# Fitting a minibinder to a haloacid dehalogenase-like hydrolase

This site on a haloacid dehalogenase-like hydrolase posed a problem of mixed chemistry. Nonpolar side chains lay among lysines, arginines and exposed backbone groups, so a binder had to cover greasy surface without leaving polar atoms stranded. The starting point was a helical minibinder of 74 residues.

Target sequence: MNVILDLDETIINTHLSRTFTPRHFKRAKLFHYKMMSKKYIVIARPGLEAFLDWLFANFTVSVWTAATRAYAFFVIKYFIMNNPNRVPLYIFSSEHCCASQKKGKSHKDLSILYKRFPHQYSPHNTVIIDDREDICEHQKKNSYCIPPFFFLKHKSYNDMELKKVKKFLKNFS

Starting binder: MRALYELFEQDLSIKDANKFFATMSIFQFLSPDLRDGKISAEEVRKEIFKKAKENGLSEDIAELIFKAVIELAQ

Computed backbone of the complex, before any changes:
Amino acid sequence: MNVILDLDETIINTHLSRTFTPRHFKRAKLFHYKMMSKKYIVIARPGLEAFLDWLFANFTVSVWTAATRAYAFFVIKYFIMNNPNRVPLYIFSSEHCCASQKKGKSHKDLSILYKRFPHQYSPHNTVIIDDREDICEHQKKNSYCIPPFFFLKHKSYNDMELKKVKKFLKNFS
Amino acid sequence: MRALYELFEQDLSIKDANKFFATMSIFQFLSPDLRDGKISAEEVRKEIFKKAKENGLSEDIAELIFKAVIELAQ
């Protein structure tokens, strides 16, 4: 059973360091966070560590991100592969989003994976977790549309959405 | 995927991380052809090292990319 995992606004939320105020920093301190070369501050969604440990123990996990390459490298290194038991199978990037947009119904159309990797992915064994409705709406049977995570929103540190994803995925395992 | 983990353990500059990702993205898509015997491991290795050299990546990184792609084909 395969899970395709989005990064931005799904498992983390990111802010530019240049515009980061003392008020923003007080807010960020409520979370696990990491600074990327003084360019970005990356904030983990509440419950991320437990969710990833459970997810990688129960599913084959791949990443699909529209993010830029160096940023994606940082997020994966420090928020996913900070534990050696959490190695994704595939890491799909913005190049694959461009191909999917040209050939499919969205920038993350799973049918591109079904065609290219038929030994791994099929409509019977694959779910994408993403915050974007346009990705989820055309493939509802194979998606979970998670509400986007924004660490500056009121009550964001009480966010329980990853626990809801786990509850949903238990019906597939 | 121990090779992929080893790749992410590397302390890469921003430029090298960009080039690594671009190279890895291309060759991940060859793993089904390698699995099916439509392309040889030798051919894949040659192309990975050629692309890595073009991007200024070290031979050590190219070897890890090749190892990761071979692992996907198994």

All structures and binding verdicts here were computed, and none was measured. Each mutant was built on the working design, the best so far, and compared with it. Swaps always refer to binder residues.

## The Phe73 face and the Leu89 edge

The first mutant combined Leu12 to Met with Asp33 to Leu, and the predicted verdict was detrimental. Met12, in the loop after helix 1, lay against target Phe73 as leucine had. In helix 2, Asp33 had formed a salt bridge with target Arg116, whereas Leu33 found no stable partner. The lost charge pair was the likelier cause, though neither swap was tested alone.

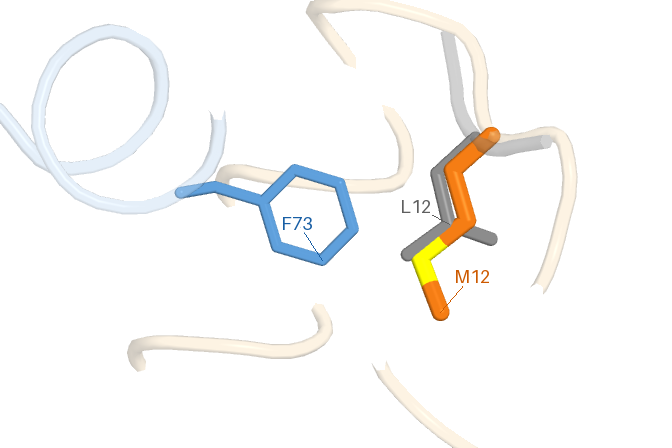
Leu12 to Met beside target Phe73, with the old side chain gray, the new one orange and target residues blue. In every panel, a dashed line is a polar contact in that particular model; the text follows the consensus of the predictions, so the two can differ.

Given Phe8 to Tyr and Leu72 to Ile, the next mutant was expected to fall far short of the working design. Tyr8, in helix 1, kept phenylalanine's contacts with target Phe73, Ile76, Lys77, Met81 and Ile91. Ile72, in helix 4, still met target Leu89 and Tyr90. However, binder Leu4 lost touch with Met81 and Ile91. Either the added hydroxyl or the altered branching could have disturbed the fit.

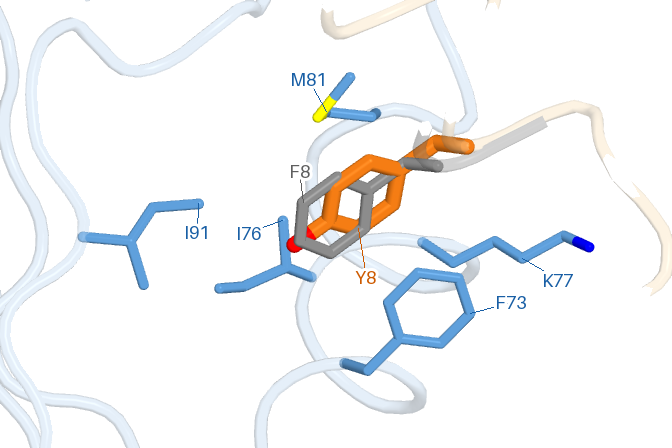
Phe8 to Tyr among target Phe73, Ile76, Lys77, Met81 and Ile91.

Compared with the working design, the binder carrying Asn18 to Tyr showed a large loss of predicted affinity. Asn18, in helix 2, had rested on target Ala70 and hydrogen-bonded to its backbone. Tyrosine traded both for packing and a hydrogen bond with target Arg69, apparently a poor exchange.

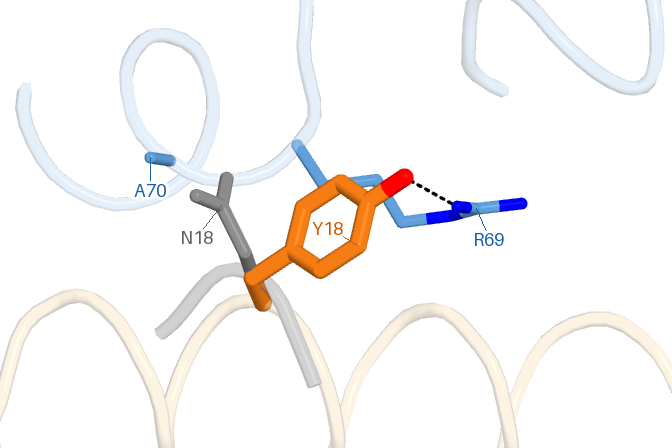
Asn18 to Tyr near target Arg69 and Ala70.

Leu72 to Val gave a much worse binder in the prediction. Leucine had reached target Leu89 and Tyr90, while valine could not be placed reliably. Its shorter side chain may have been unable to span the gap.

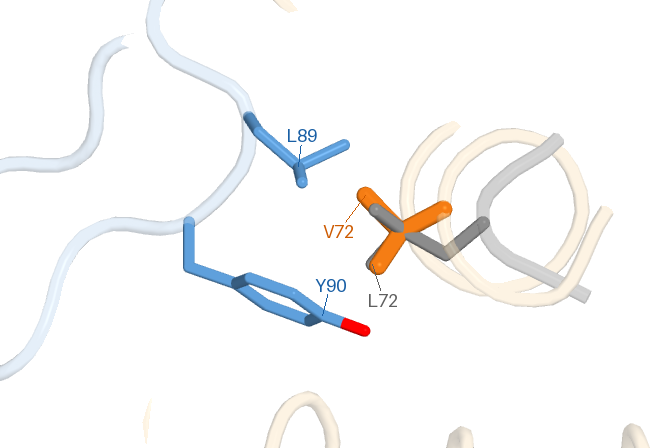
Leu72 to Val opposite target Leu89 and Tyr90.

The computed verdict on Leu7 to Tyr was strongly detrimental. Leu7, in helix 1, had only grazed target Phe73, and tyrosine settled against it. Meanwhile binder Tyr5 lost target Val87, Phe8 lost Ile91, and Leu12 lost Phe73. The larger ring seemed to win its contact by displacing its neighbors.

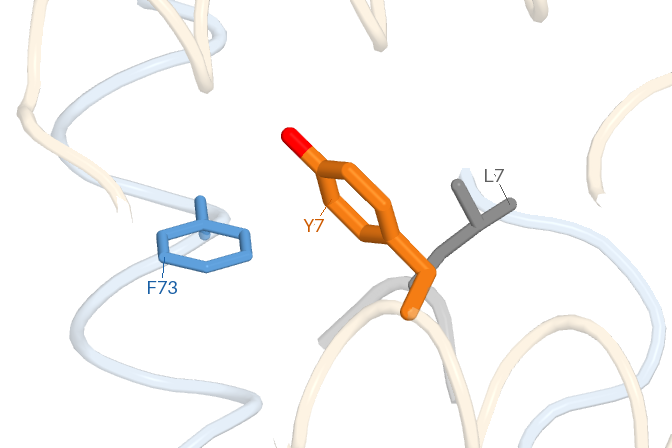
Leu7 to Tyr beside target Phe73.

With Leu72 to Tyr, the mutant was expected to bind far less well than the working design. Leucine's fit against target Leu89 and Tyr90 gave way to an uncertain placement, so the contacts offered no firm explanation.

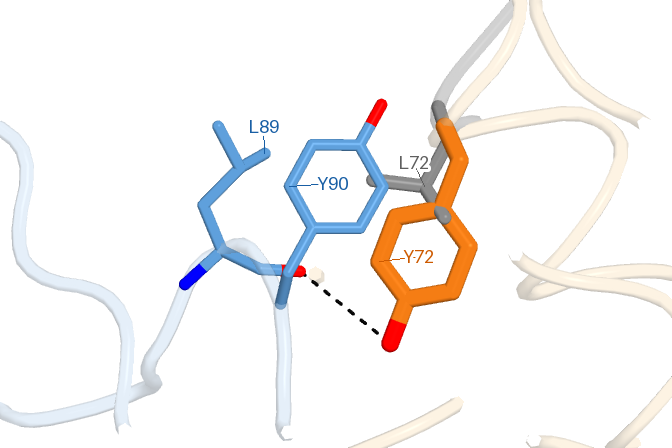
Leu72 to Tyr opposite target Leu89 and Tyr90.

Relative to the working design, Leu72 to Phe brought a steep drop in modelled affinity. Again no dependable arrangement replaced the packing on target Leu89 and Tyr90. Since phenylalanine lacks tyrosine's hydroxyl, polarity alone could not account for the series, which suggested a need for leucine's particular size and shape.

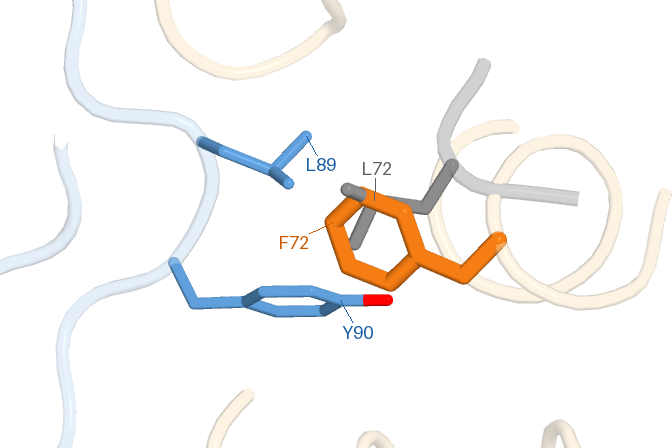
Leu72 to Phe opposite target Leu89 and Tyr90.

Leu4 to Val together with Leu12 to Arg made a much worse predicted binder. In helix 1, Leu4 had touched target Met81, Val87 and Ile91, but valine reached only Met81. Arg12 gave up leucine's hold on target Phe73. Binder Phe8 also lost Ile91, Phe20 lost Phe73, and Gln10 lost its backbone hydrogen bond to Lys77. Both swaps removed nonpolar contact, and their effects could not be separated. The starting sequence remained the working design.

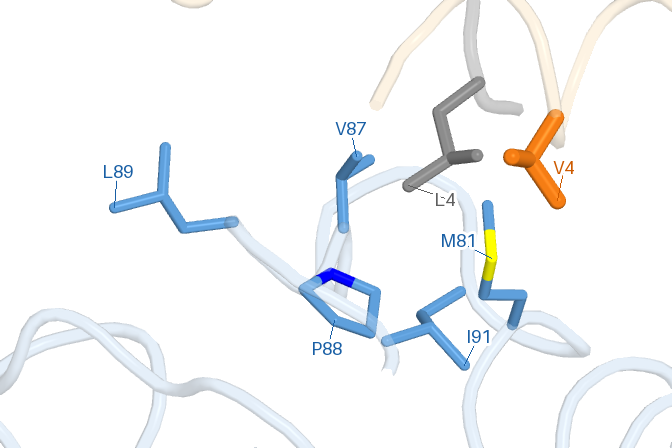
Leu4 to Val near target Met81, Val87, Pro88, Leu89 and Ile91.

## Helix 2 and its flanking loop

For Asn18 to Glu, the computed verdict was beneficial. Glutamate preserved asparagine's hydrogen bond to the backbone of target Ala70, and its packing shifted from Ala70 to Arg69. Tyrosine had also reached Arg69, but had sacrificed that bond. Keeping it while bringing a negative charge near arginine plausibly made the difference. This mutant became the working design.

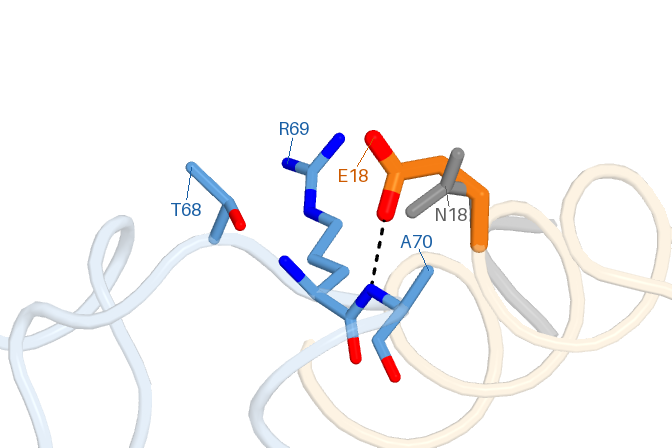
Asn18 to Glu beside target Thr68, Arg69 and Ala70.

Given Phe29 to Glu, the mutant was expected to fall short of the working design. The ring, farther along helix 2, had nestled among target Phe92, His96, Arg116 and Phe117. Glutamate kept Phe117 and the backbone hydrogen bond to Arg116, and added a hydrogen bond to His96 and a salt bridge with Arg116. It lost Phe92, however, and binder Phe21 lost target Ser93. The new polar pairs apparently did not repay the missing aromatic packing.

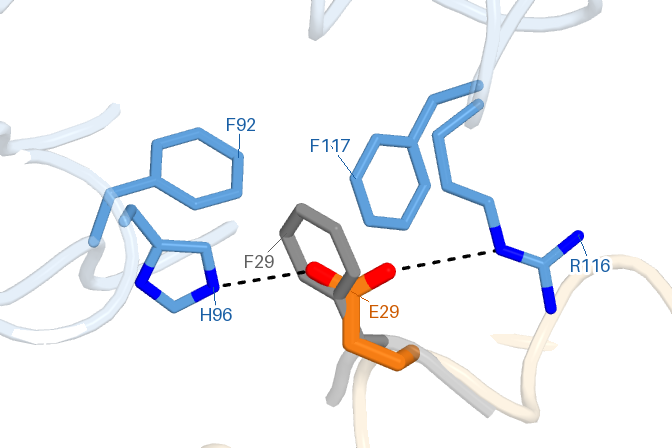
Phe29 to Glu among target Phe92, His96, Arg116 and Phe117.

Against the working design, the binder carrying Phe29 to Leu showed a loss of predicted affinity. Leucine retained target Phe117 and the backbone bond to Arg116, but no longer packed against Phe92, His96 or Arg116. A new contact between binder Pro32 and target His119 did not compensate. Nonpolar character alone seemed insufficient, and both swaps pointed to the value of a broad ring.

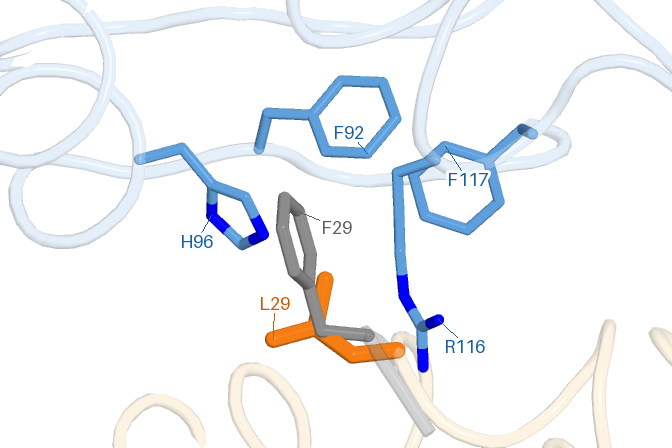
Phe29 to Leu among target Phe92, His96, Arg116 and Phe117.

Gln10 to Lys with Ile14 to Glu gave a better binder in the model. Loop residue 10 made the same backbone hydrogen bond to target Lys77 as before. In helix 2, Ile14 had only brushed target Met36, Lys39 and Ala70. Glu14 lay against Met36 and Lys39, hydrogen-bonded to Ser37 and formed a salt bridge with Lys39. Binder Glu18 also gained a salt bridge with target Arg69. The contacts pointed toward Glu14, but neither swap was isolated, and both entered the working design.

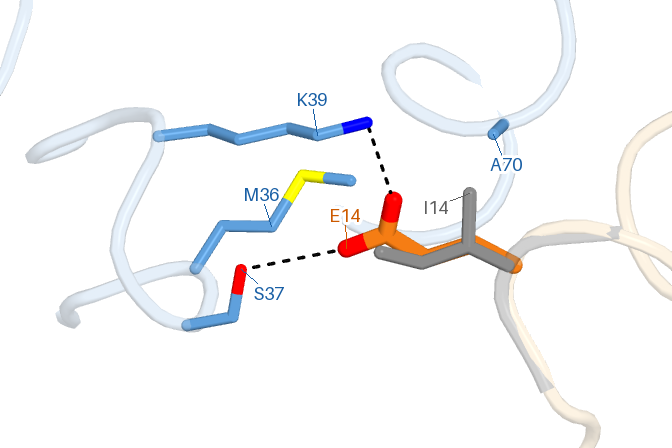
Ile14 to Glu near target Met36, Ser37, Lys39 and Ala70.

## Around Arg69, Lys77 and Ile91

Ala22 to Tyr was computed to be inconsequential. Alanine, in helix 2, had touched target Arg69, and tyrosine extended that contact to Glu95. There seemed to be room for a ring but little reward for it, and Ala22 stayed.

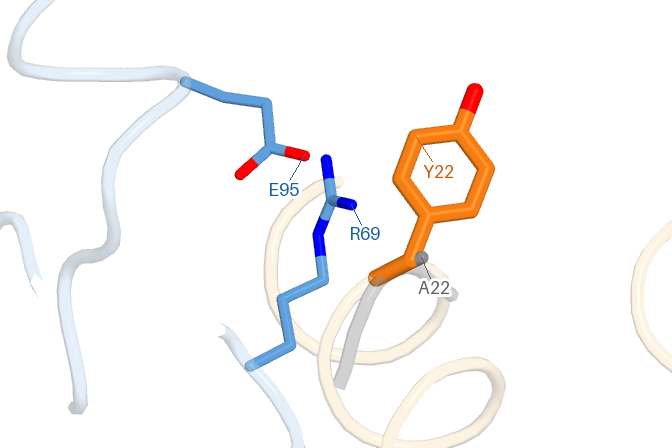
Ala22 to Tyr beside target Arg69 and Glu95.

With Glu9 to Arg, the mutant was expected to roughly equal the working design. Both residues, in helix 1, hydrogen-bonded to target Lys77 through the backbone, which probably explained why reversing the charge mattered so little. Binder Glu14 picked up a contact with target Ala70, to no evident benefit.

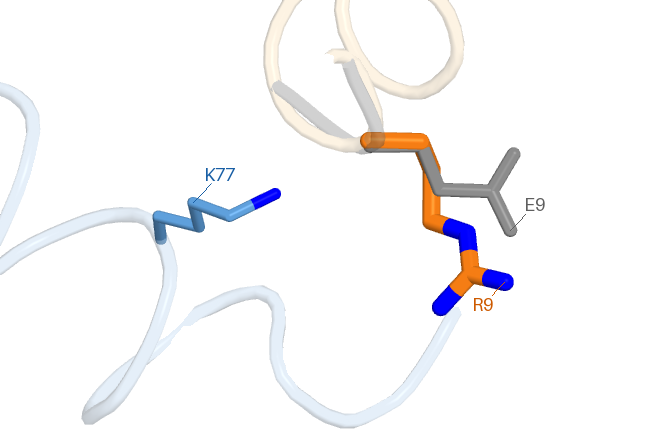
Glu9 to Arg beside target Lys77.

In comparison with the working design, Phe8 to Met caused a large loss of modelled affinity. Methionine kept target Phe73, Ile76, Lys77 and Met81, along with the backbone bond to Lys77, but missed Ile91. Binder Leu4 also lost Met81. A flexible chain probably filled this nonpolar hollow less completely than the ring.

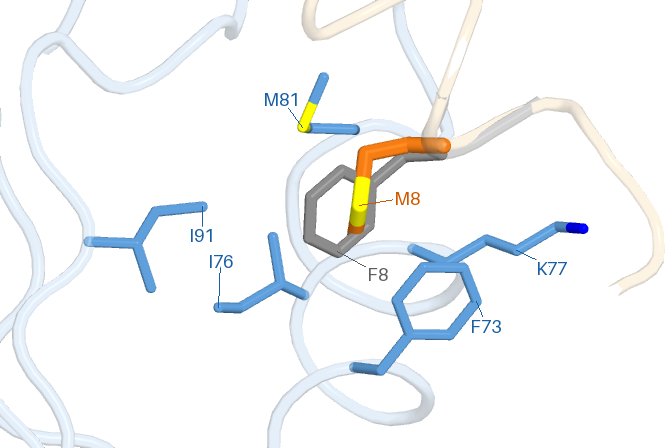
Phe8 to Met among target Phe73, Ile76, Lys77, Met81 and Ile91.

Glu9 to Ala made no appreciable change in predicted binding. The backbone hydrogen bond to target Lys77 survived the trimming, further suggesting that this side chain contributed little. Glu9 was retained.

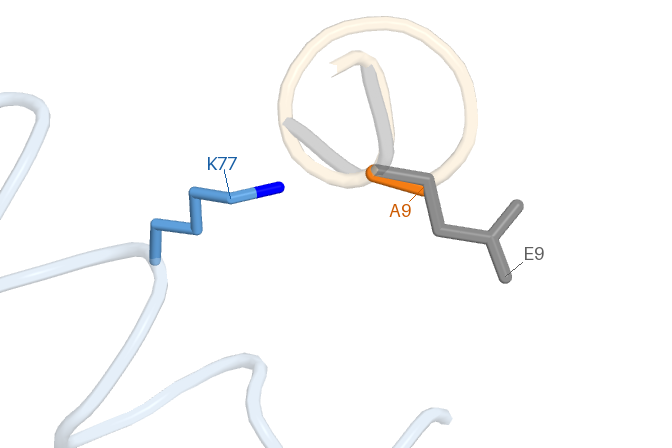
Glu9 to Ala beside target Lys77.

The predicted verdict on Phe21 to Met was beneficial. Phenylalanine, in helix 2, had contacted target Arg69, Ala72, Phe73, Ile76, Ile91 and Ser93, while methionine kept only Arg69 and Phe73. Binder Leu4 lost target Ile91, and Ser25 gained a hydrogen bond to target His96. A slimmer side chain may have let the helix seat more comfortably, although the contacts did not fully explain the gain. The swap was kept.

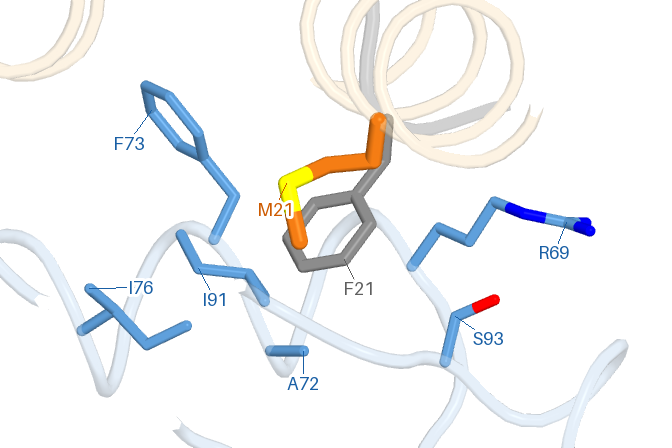
Phe21 to Met near target Arg69, Ala72, Phe73, Ile76, Ile91 and Ser93.

## What the target asks of a binder

The best design carried Gln10 to Lys, Ile14 to Glu, Asn18 to Glu and Phe21 to Met. Its interface was modelled with confidence, and it was predicted to bind far better than the start.

Final binder: MRALYELFEKDLSEKDAEKFMATMSIFQFLSPDLRDGKISAEEVRKEIFKKAKENGLSEDIAELIFKAVIELAQ

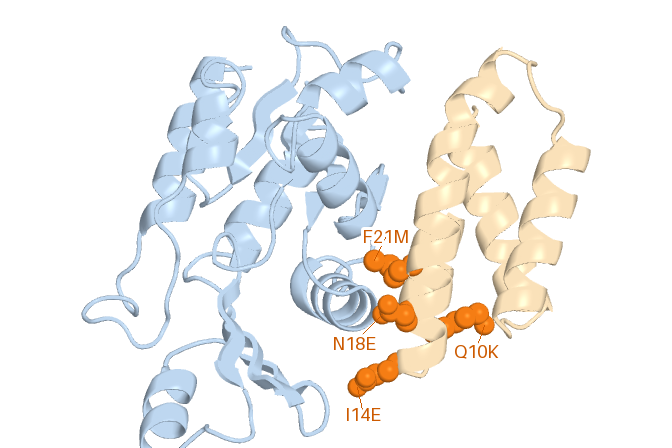
The final complex, with the target pale blue, the binder pale orange and side chains that differ from the start shown as orange spheres.

The predictions favored phenylalanine at binder position 8, between target Phe73 and Ile91, and at 29, against Phe92, His96 and Phe117. They favored leucine at 72, beside target Leu89 and Tyr90, and methionine over phenylalanine at 21. Leu4 and Leu12 appeared to complete the nonpolar face, though that evidence came from paired swaps.

Around this face, the predictions favored acidic side chains opposite the target's basic ones: Glu18 at Arg69, with its bond to the Ala70 backbone intact, and, less certainly, Glu14 at Lys39 and Asp33 at Arg116. Positions 9 and 22 tolerated the changes tried. The things to avoid were tyrosine at 7 or 18, removal of the ring at 8 or 29, and a shorter or aromatic side chain at 72.